# Reading a nanobody interface with an S24 family peptidase

The target was an S24 family peptidase from Fructilactobacillus sanfranciscensis, possibly a single domain of it: MNKQKQLIDKLVVKNGNYFVLSCIDNSMEPTIANGSQVVVHEQPDAENGQIAVVLFEDENTATLKRIKKTKTGVILTSDNSEYEPIILNKDKRGHILGIVKMEMKRF

The starting binder was a nanobody (VHH) of 122 residues: QVQLVESGGGLVQPGGSLRLSCAASGFTISDYYMGWYRQAPGKQRELVARFGVAGGIYYADSVKGRFTISGDNAKNTVYLQMNSLKPEDTAVYYCNALKLGVLYFPSAKQYWGQGTQVTVSS

Structure prediction before any mutation:
Amino acid sequence: MNKQKQLIDKLVVKNGNYFVLSCIDNSMEPTIANGSQVVVHEQPDAENGQIAVVLFEDENTATLKRIKKTKTGVILTSDNSEYEPIILNKDKRGHILGIVKMEMKRF
Amino acid sequence: QVQLVESGGGLVQPGGSLRLSCAASGFTISDYYMGWYRQAPGKQRELVARFGVAGGIYYADSVKGRFTISGDNAKNTVYLQMNSLKPEDTAVYYCNALKLGVLYFPSAKQYWGQGTQVTVSS
């Protein structure tokens, strides 16, 4: 049995599909600490200002990024100022897996 | 090596049906969250149907009630049953496998197939 699926079943609440993801990068510091866990609501879209789990189509990578919608497209920003924004376009494609609702630390 | 091979595409008239298959090798589909995406000419790739990370099944609004995703663990194959096809369903359909919780850095692996063409026209 997949341990991540068991944790997700425990966290599925009244109105949605939630799962837990371990955060092992620092791009959203200080907002989300490296090493913490986040509760994600699984959905294909995000609104302006939300933190999303983004899957890049041409890479085997995912990341947490803040969504900034503009008239011409979507910009993915990091709360850690050492990271540059990423512009989603024809040459850099990505999909949203869900949005972050909660940060948790485990003891 | 990991491979996803889609099949079952073709030319079909409006109102018709097709069943797409995605045969996986190099991994066991029950360890992954499997899904189908499509891309029409000049458009971005969009999610069609997926076994969700949270345990449910997601369908795009445009296909809900017409398409059904299913899996056969014994054959290591995922299917997309497409009924009541419309010209706007014309696209290349891609199988996707997603695994979360990997041991190193950010934290998803995904694999894509090469796609199968579905054309809905008279």
């Amino acid at each position: 049995m997949n341990k991540q699926k068991q944790l997700i079943d425990k966290l599925v609440v009244k109105n949605g599909n939630y799962f837990v993801l371990s955060c092992i990068d620092n791009s959203m510091e200080p907002t989300i600490a490296n090493g913490s866990q986040v509760v994600v609501h699984e959905q294909p879209d995000a609104e302006n200002g939300q933190i999303a789990v983004v899957l890049f189509e041409d890479e085997n990578t995912a990341t947490l990024k803040r969504i900034k919608k503009t008239k011409t497209g979507v910009i993915l920003t990091s709360d850690n100022s050492e990271y540059e924004p990423i512009i989603l376009n024809k040459d850099k494609r990505g999909h949203i897996l869900g949005i972050v609702k909660m940060e948790m630390k485990r003891f | 090596q990991v491979q996803l091979v889609e099949s079952g595409g073709g030319l079909v008239q409006p109102g018709g049906s097709l069943r797409l298959s995605c045969a996986a090798s190099g991994f066991t589909i029950s360890d992954y969250y499997m899904g189908w995406y499509r891309q029409a000419p000049g458009k971005q790739r969009e999610l069609v149907a997926r076994f969700g990370v949270a345990g449910g099944i997601y369908y795009a609004d445009s296909v809900k009630g017409r398409f059904t995703i299913s899996g056969d663990n014994a054959k290591n194959t995922v299917y997309l049953q497409m009924n009541s096809l419309k010209p706007e369903d014309t696209a290349v359909y891609y199988c996707n496998a997603l695994k979360l919780g990997v041991l190193y850095f950010p934290s998803a692996k995904q694999y894509w197939g090469q796609g199968t063409q579905v054309t809905v026209s008279s």

The site lay across several target strands and their neighbouring loops. In the starting model, the binder's CDR2 sat against target Asn17, Tyr18, Phe19, Glu42 and Pro44. CDR3 covered the target's hydrophobic Leu21, Leu55, Ala62 and Leu97, while the framework reached target Glu57 and His95.

None of these binders was made or assayed, so every structure and binding effect here is a prediction. Numbering runs sequentially along each chain and follows no antibody scheme. Mutations always refer to the binder, and each candidate was built on the running best, initially the starting design.

## The CDR2 turn and the flanks of CDR3

The first candidate carried A54V in CDR2 and S107K in CDR3, and the predicted result was impaired binding. Binder Ala54 had rested against target Asn17 and Tyr18, with its backbone hydrogen-bonded to target Glu42, while Ser107 had no stable contact. A branched valine may have fitted the turn poorly, but the new complex could not be placed reliably, and neither mutation could be singled out.

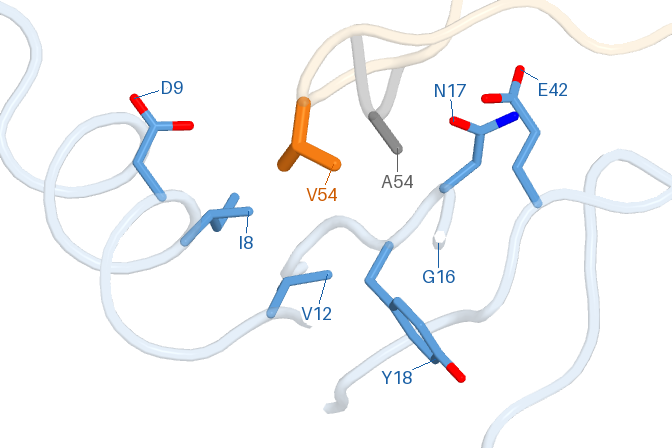
A54V near target Asn17, Tyr18 and Glu42, with the old side chain in gray, the new one in orange and target residues in blue. Each close-up shows one of several predicted models, with close polar atoms joined by dashes; the discussion ignores those that don't recur across predictions.

With G52L in CDR2 and Q110G in CDR3, predicted binding went down. Binder Gly52 had only grazed target Glu42, whereas Gln110 had lain against target Leu55 and formed hydrogen bonds with Phe56 and Asn60. The model gave no dependable pose. Losing the glutamine side chain or adding bulk at position 52 could each have been costly.

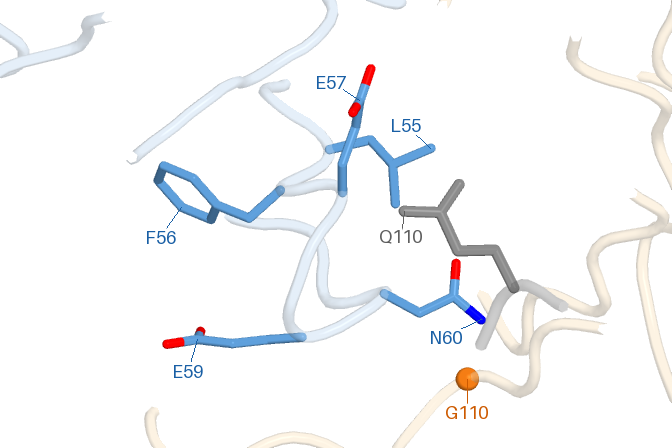
Q110G beside target Leu55, Phe56 and Asn60.

The L100M variant was predicted to be a worse binder than the running best. In CDR3, Leu100 had nestled against target Leu21 and Leu97. Methionine is also hydrophobic but is longer and more flexible, so it perhaps filled this spot less snugly, although its position remained uncertain.

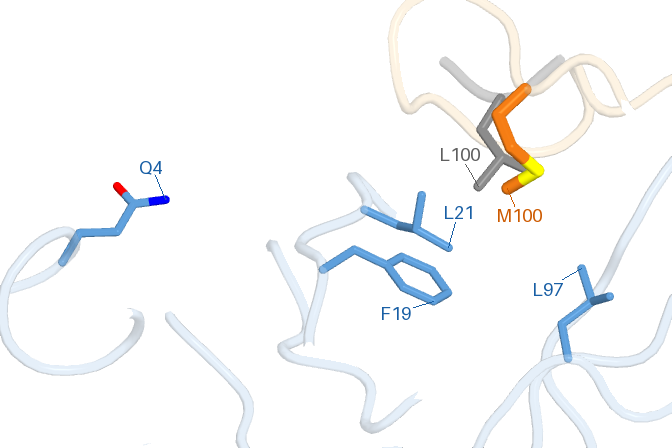
L100M among target Phe19, Leu21 and Leu97.

The neighbouring CDR3 residue was changed by G101M, and a computed loss of binding followed. Gly101 had made no lasting contact and the variant had no trustworthy pose, so contacts did not explain the loss. Glycine allows backbone shapes that other residues resist, and the loop may have needed one.

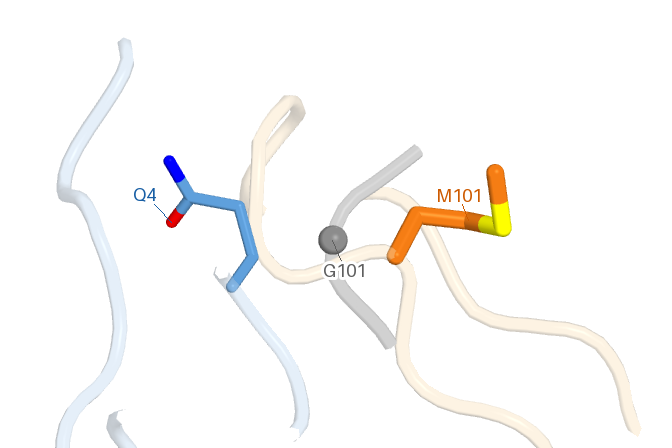
G101M near target Gln4.

With F105A and A108L, both in CDR3, predicted binding stayed about level. Binder Phe105 had just brushed target Ile24, and Ala108 had sat against target Ala62. The variant's placement was doubtful, so two harmless mutations could not be told from two that cancelled. The starting design was retained.

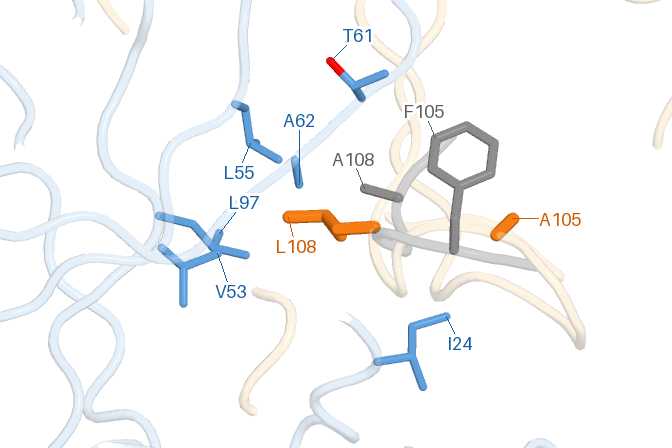
F105A and A108L near target Ile24, Leu55 and Ala62, with the variant laid onto the earlier design's pose.

The R50P variant, altered in CDR2, was modelled as a weaker binder than the running best. Arg50 had no persistent target contact, and no reliable complex emerged with proline. Because proline restricts the backbone and lacks an amide hydrogen, the cause may have lain in the nanobody's own structure.

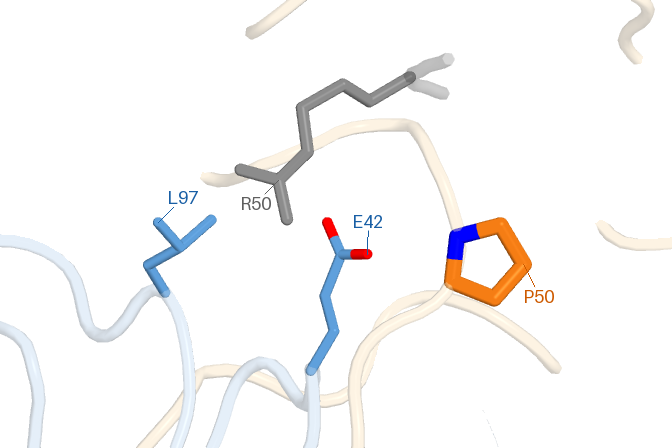
R50P near target Glu42 and Leu97, with the variant laid onto the earlier design's pose.

## Around target Phe19, Glu42 and Leu55

The binder was next changed by Y33W in CDR1 and A108V in CDR3, and the predicted consequence was enhanced binding. Where Tyr33 had made no steady contact, Trp33 lay against target Phe19 and Glu42 and hydrogen-bonded to the glutamate. An indole suits such a mixed surface, offering both a broad nonpolar face and an NH donor. Val108 kept alanine's contact with target Ala62, added Leu55, Asn60 and Thr61, and bonded to Asn60 through its backbone.

The pose also shifted. Binder Tyr37 left target His95 and hydrogen-bonded to Glu57, binder Arg45 lost its salt bridge to that glutamate, and binder Gln44 met target Arg93. The gain could not be divided between the mutations, and both entered the running best.

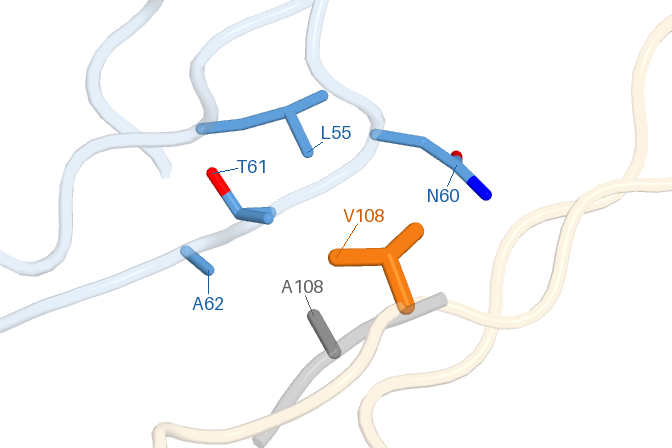
A108V against target Leu55, Asn60, Thr61 and Ala62.

With V53R in CDR2 and F105Y in CDR3, computed binding fell sharply. Binder Val53 had leaned on target Phe19 while its backbone bonded to Glu42, and Phe105 had by now settled on target Thr63. A long, charged arginine was plausibly a poor substitute for a compact hydrophobic group, even near a glutamate. Without a credible pose, however, the tyrosine could not be cleared.

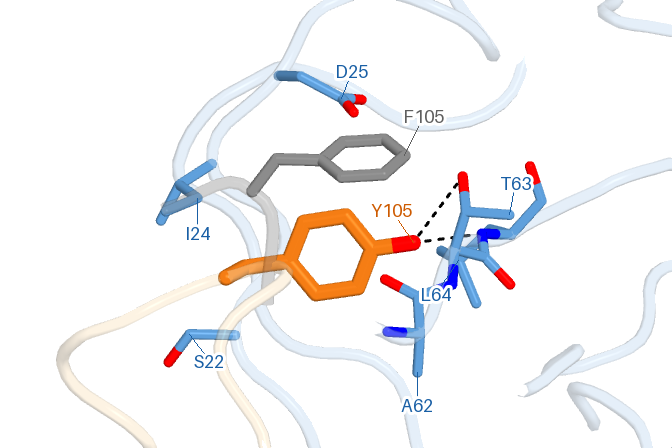
F105Y near target Ile24, Asp25 and Thr63.

The variant with G56K in CDR2 and L98Q in CDR3 was predicted to bind far worse than the running best. Binder Gly56 had offered a backbone hydrogen bond to target Glu42, and Leu98 had covered target Leu55 and Leu97. A polar amide is costly to bury between leucines, and lysine may have disturbed the turn. Both explanations remained guesses, since the pose was unresolved.

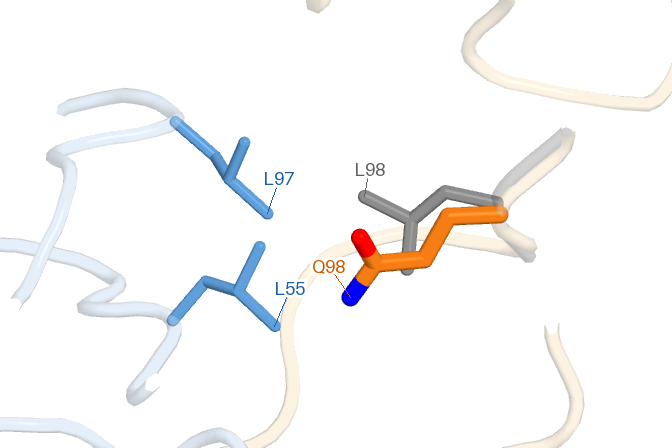
L98Q beside target Leu55 and Leu97, with the variant laid onto the earlier design's pose.

The same position was then changed by L98F alone, and modelled binding improved. Phe98 touched the same target residues as leucine had, Leu55 and Leu97, so the larger ring probably covered this hydrophobic patch more fully. Elsewhere, binder Val108 gained a backbone-to-backbone hydrogen bond with target Asn60, while binder Gln44 parted from target Arg93. Phe98 was carried forward.

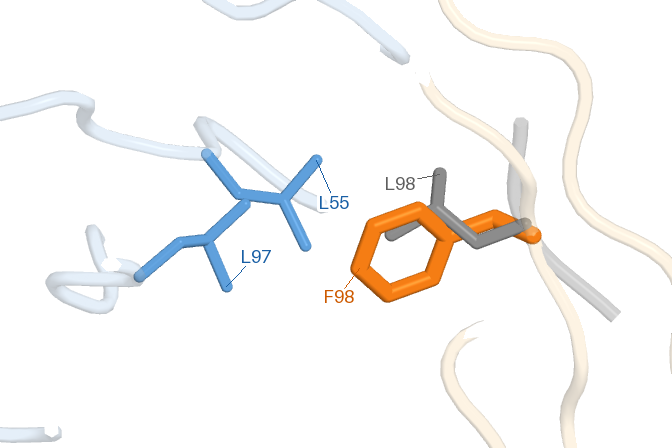
L98F against target Leu55 and Leu97.

With the reversion W33Y and the CDR2 mutation G52R, predicted binding dropped steeply. Tyr33 failed to keep tryptophan's contacts with target Phe19 and Glu42. Arg52 reached further than glycine had, hydrogen-bonding to target Asn17 and the Glu42 backbone, but the pose moved. Binder Tyr37 lost target Glu57, and binder Arg45 regained its salt bridge there while trading a backbone bond to target Arg93 for an approach between like charges. The new polar contacts apparently did not repay the losses, though neither mutation was isolated.

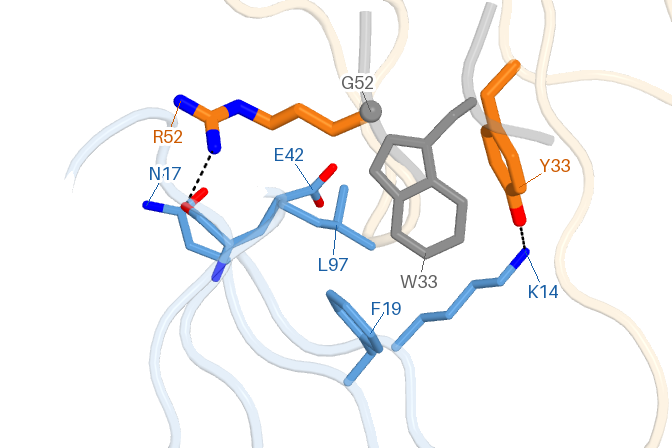
W33Y and G52R around target Asn17, Phe19 and Glu42.

## The CDR3 tip and the Glu42 contacts

The V102P variant was expected to bind about as well as the running best. At this CDR3 position, valine and proline both merely skimmed target Ser22 and Ile24. The loop seemed to tolerate proline's rigidity without profiting from it, and Val102 stayed.

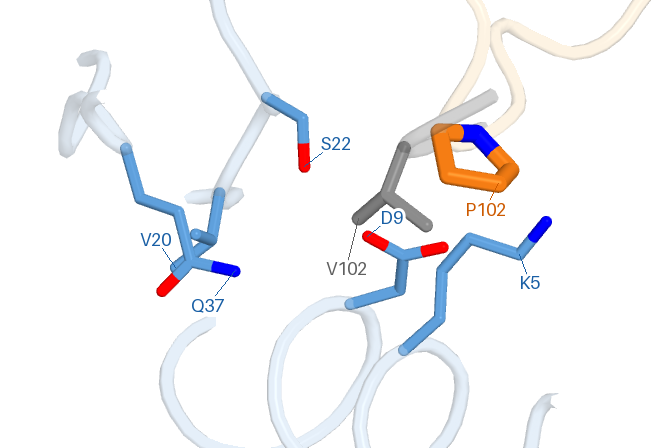
V102P near target Val20 and Ser22.

The binder was then changed by S107K on its own, with no net effect on predicted binding. Serine had made glancing contact with target Asn60, and lysine did likewise with Asn60 and Thr61, as might be expected at the rim of an interface. This cast suspicion on A54V in the first candidate, although the background had since changed. Ser107 was kept.

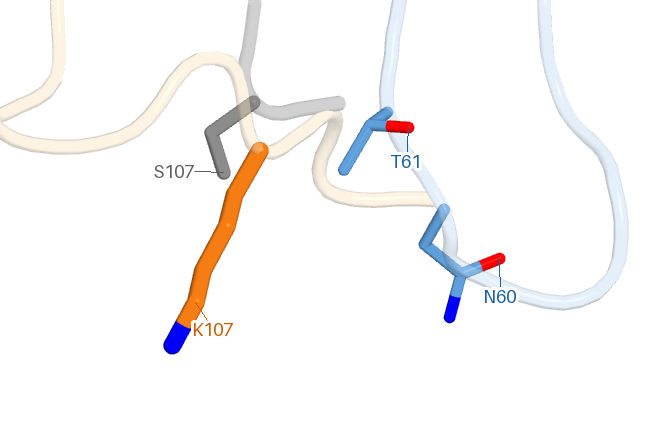
S107K beside target Asn60 and Thr61.

With G56A in CDR2 and P106S in CDR3, computed binding went up. Ala56 preserved the backbone hydrogen bond to target Glu42 and added packing against it. Ser106 gave up proline's backbone bond with target Ala62 and only brushed Asn60 and Thr61, but binder Leu103 gained a backbone pairing with target Ile24. Removing proline may have let CDR3 settle along the target, or the added methyl group may have mattered more. Both mutations were adopted.

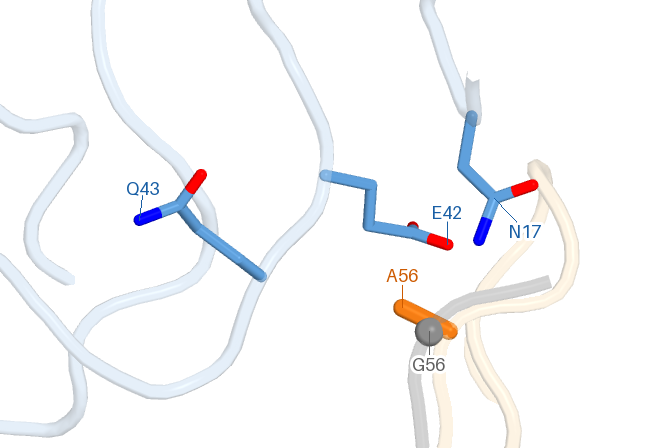
G56A near target Asn17, Glu42 and Gln43.

The CDR2 variant with A54V and A56G was a poorer predicted binder than the running best. Val54 kept alanine's contacts with target Asn17 and Glu42 and added a backbone bond to Asn17, while Gly56 kept its hydrogen bond but no longer packed against Glu42. Binder Trp33 gained packing on that glutamate, and binder Gly101 lost its backbone pairing with target Ser22. The result was consistent with alanine suiting both positions, without showing which mattered more.

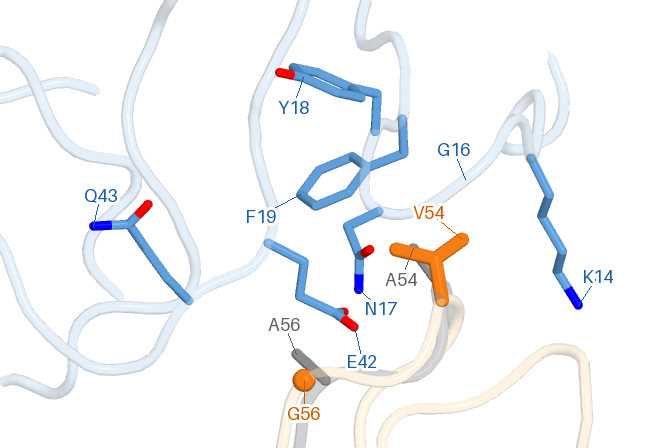
A54V and A56G near target Asn17, Tyr18 and Glu42.

## CDR3 along target Ser22 to Asp25

CDR3 was changed by F98L and F105I, and a decline in modelled binding followed. Leu98 still met target Leu55 and Leu97. Ile105 kept phenylalanine's contact with target Thr63, extended to Leu21 and Leu64, and paired its backbone with Ser22. Meanwhile, binder Gly101 lost its own bond to Ser22, Val102 left target Ile24, and Leu100 swapped target Ala62 for Leu97. Isoleucine seemed to have rearranged the loop, but the earlier single mutation at position 98 suggested that giving up Phe98 could itself explain the decline.

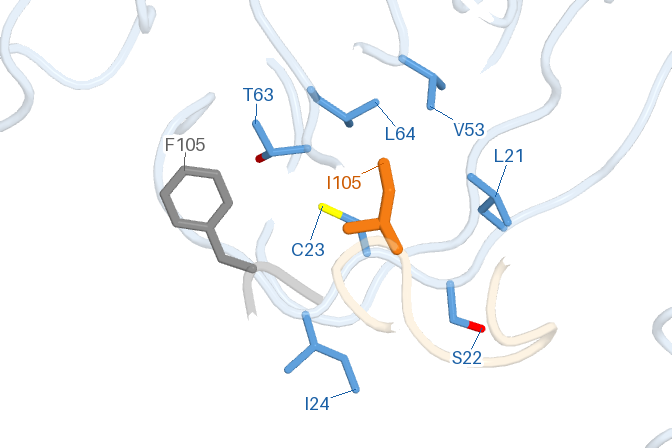
F105I among target Leu21, Ser22, Thr63 and Leu64, with the old binder laid onto the new pose.

With Y104D and F105Q in CDR3, predicted binding rose. Asp104 lay against target Ile24 as tyrosine had, and Gln105 rested on target Asp25 in place of Thr63. Binder Val108 gained a backbone bond to target Asn60 while releasing Ala62, and binder Gln110 came against Asn60 too. Polar side chains may have suited this loop edge better than aromatic rings, though their separate contributions were unknown. The pair joined the running best.

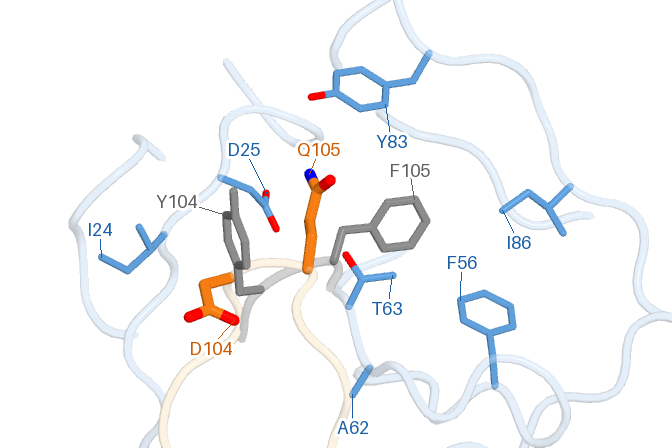
Y104D and F105Q near target Ile24, Asp25 and Thr63.

The variant with Y58F in CDR2 and Q105Y in CDR3 was computed to bind less well than the running best. Phe58 retained tyrosine's contact with target Pro44, while Tyr105 turned from target Asp25 back to Thr63. Binder Val108 regained target Ala62, but the recently added contacts of Val108 and Gln110 with target Asn60 vanished. Binder Ala54 gained a backbone bond to target Asn17. The reversal at Asn60 pointed toward position 105, although the hydroxyl lost at position 58 could have contributed.

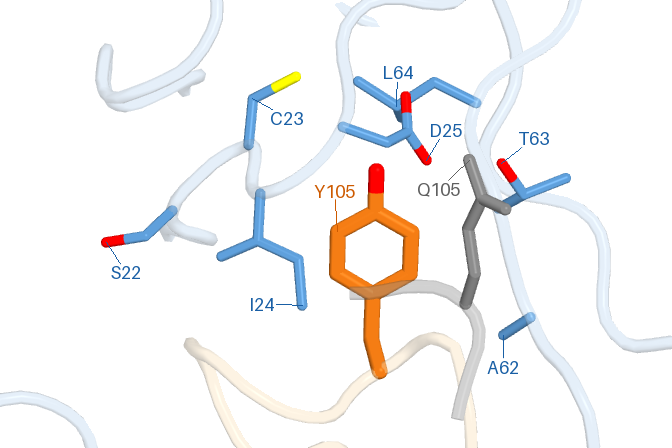
Q105Y near target Asp25, Ala62 and Thr63, with the old binder laid onto the new pose.

## What the target wants from a binder

The best design overall combined Y33W, G56A, L98F, Y104D, F105Q, P106S and A108V. It was predicted to bind far better than the starting design, and its interface was modelled with confidence.

Its sequence was: QVQLVESGGGLVQPGGSLRLSCAASGFTISDYWMGWYRQAPGKQRELVARFGVAGAIYYADSVKGRFTISGDNAKNTVYLQMNSLKPEDTAVYYCNAFKLGVLDQSSVKQYWGQGTQVTVSS

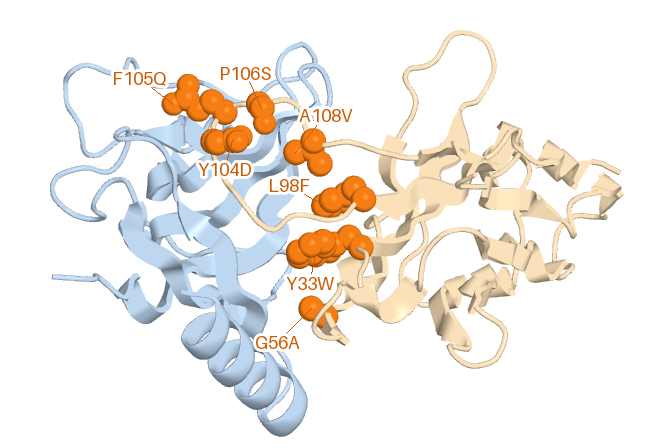
The whole final complex, with the target in pale blue, the binder in pale orange and the side chains that differ from the start as orange spheres.

The predictions favored hydrophobic cover for the target's nonpolar strands. The clearest case was binder Phe98 on target Leu55 and Leu97, supported by Leu100 and Leu103 on target Leu21 and Ala62, and by Val108 beside target Leu55. Around target Phe19 and Glu42, they favored tryptophan at binder position 33 and a compact CDR2 turn, with Gly52, Val53, Ala54, Gly55 and Ala56, whose backbone from position 53 onward bonded to the glutamate.

Backbone pairing also held CDR3, joining binder Gly101 and Leu103 to target Ser22 and Ile24, and binder Val108 to target Asn60, where Gln110 added a hydrogen bond. The favored loop carried polar residues at positions 104 to 106, while positions 102 and 107 tolerated the substitutions tried. From the framework, Tyr37 bonded to target Glu57, and Gln44 and Arg45 met target Arg93.

The predictions argued against proline at binder position 50 and methionine at 100 or 101. Less firmly, because these came in pairs, they disfavored bulky or charged side chains in the CDR2 turn, glutamine at 98, glycine at 110 and a return to large hydrophobic residues at 105.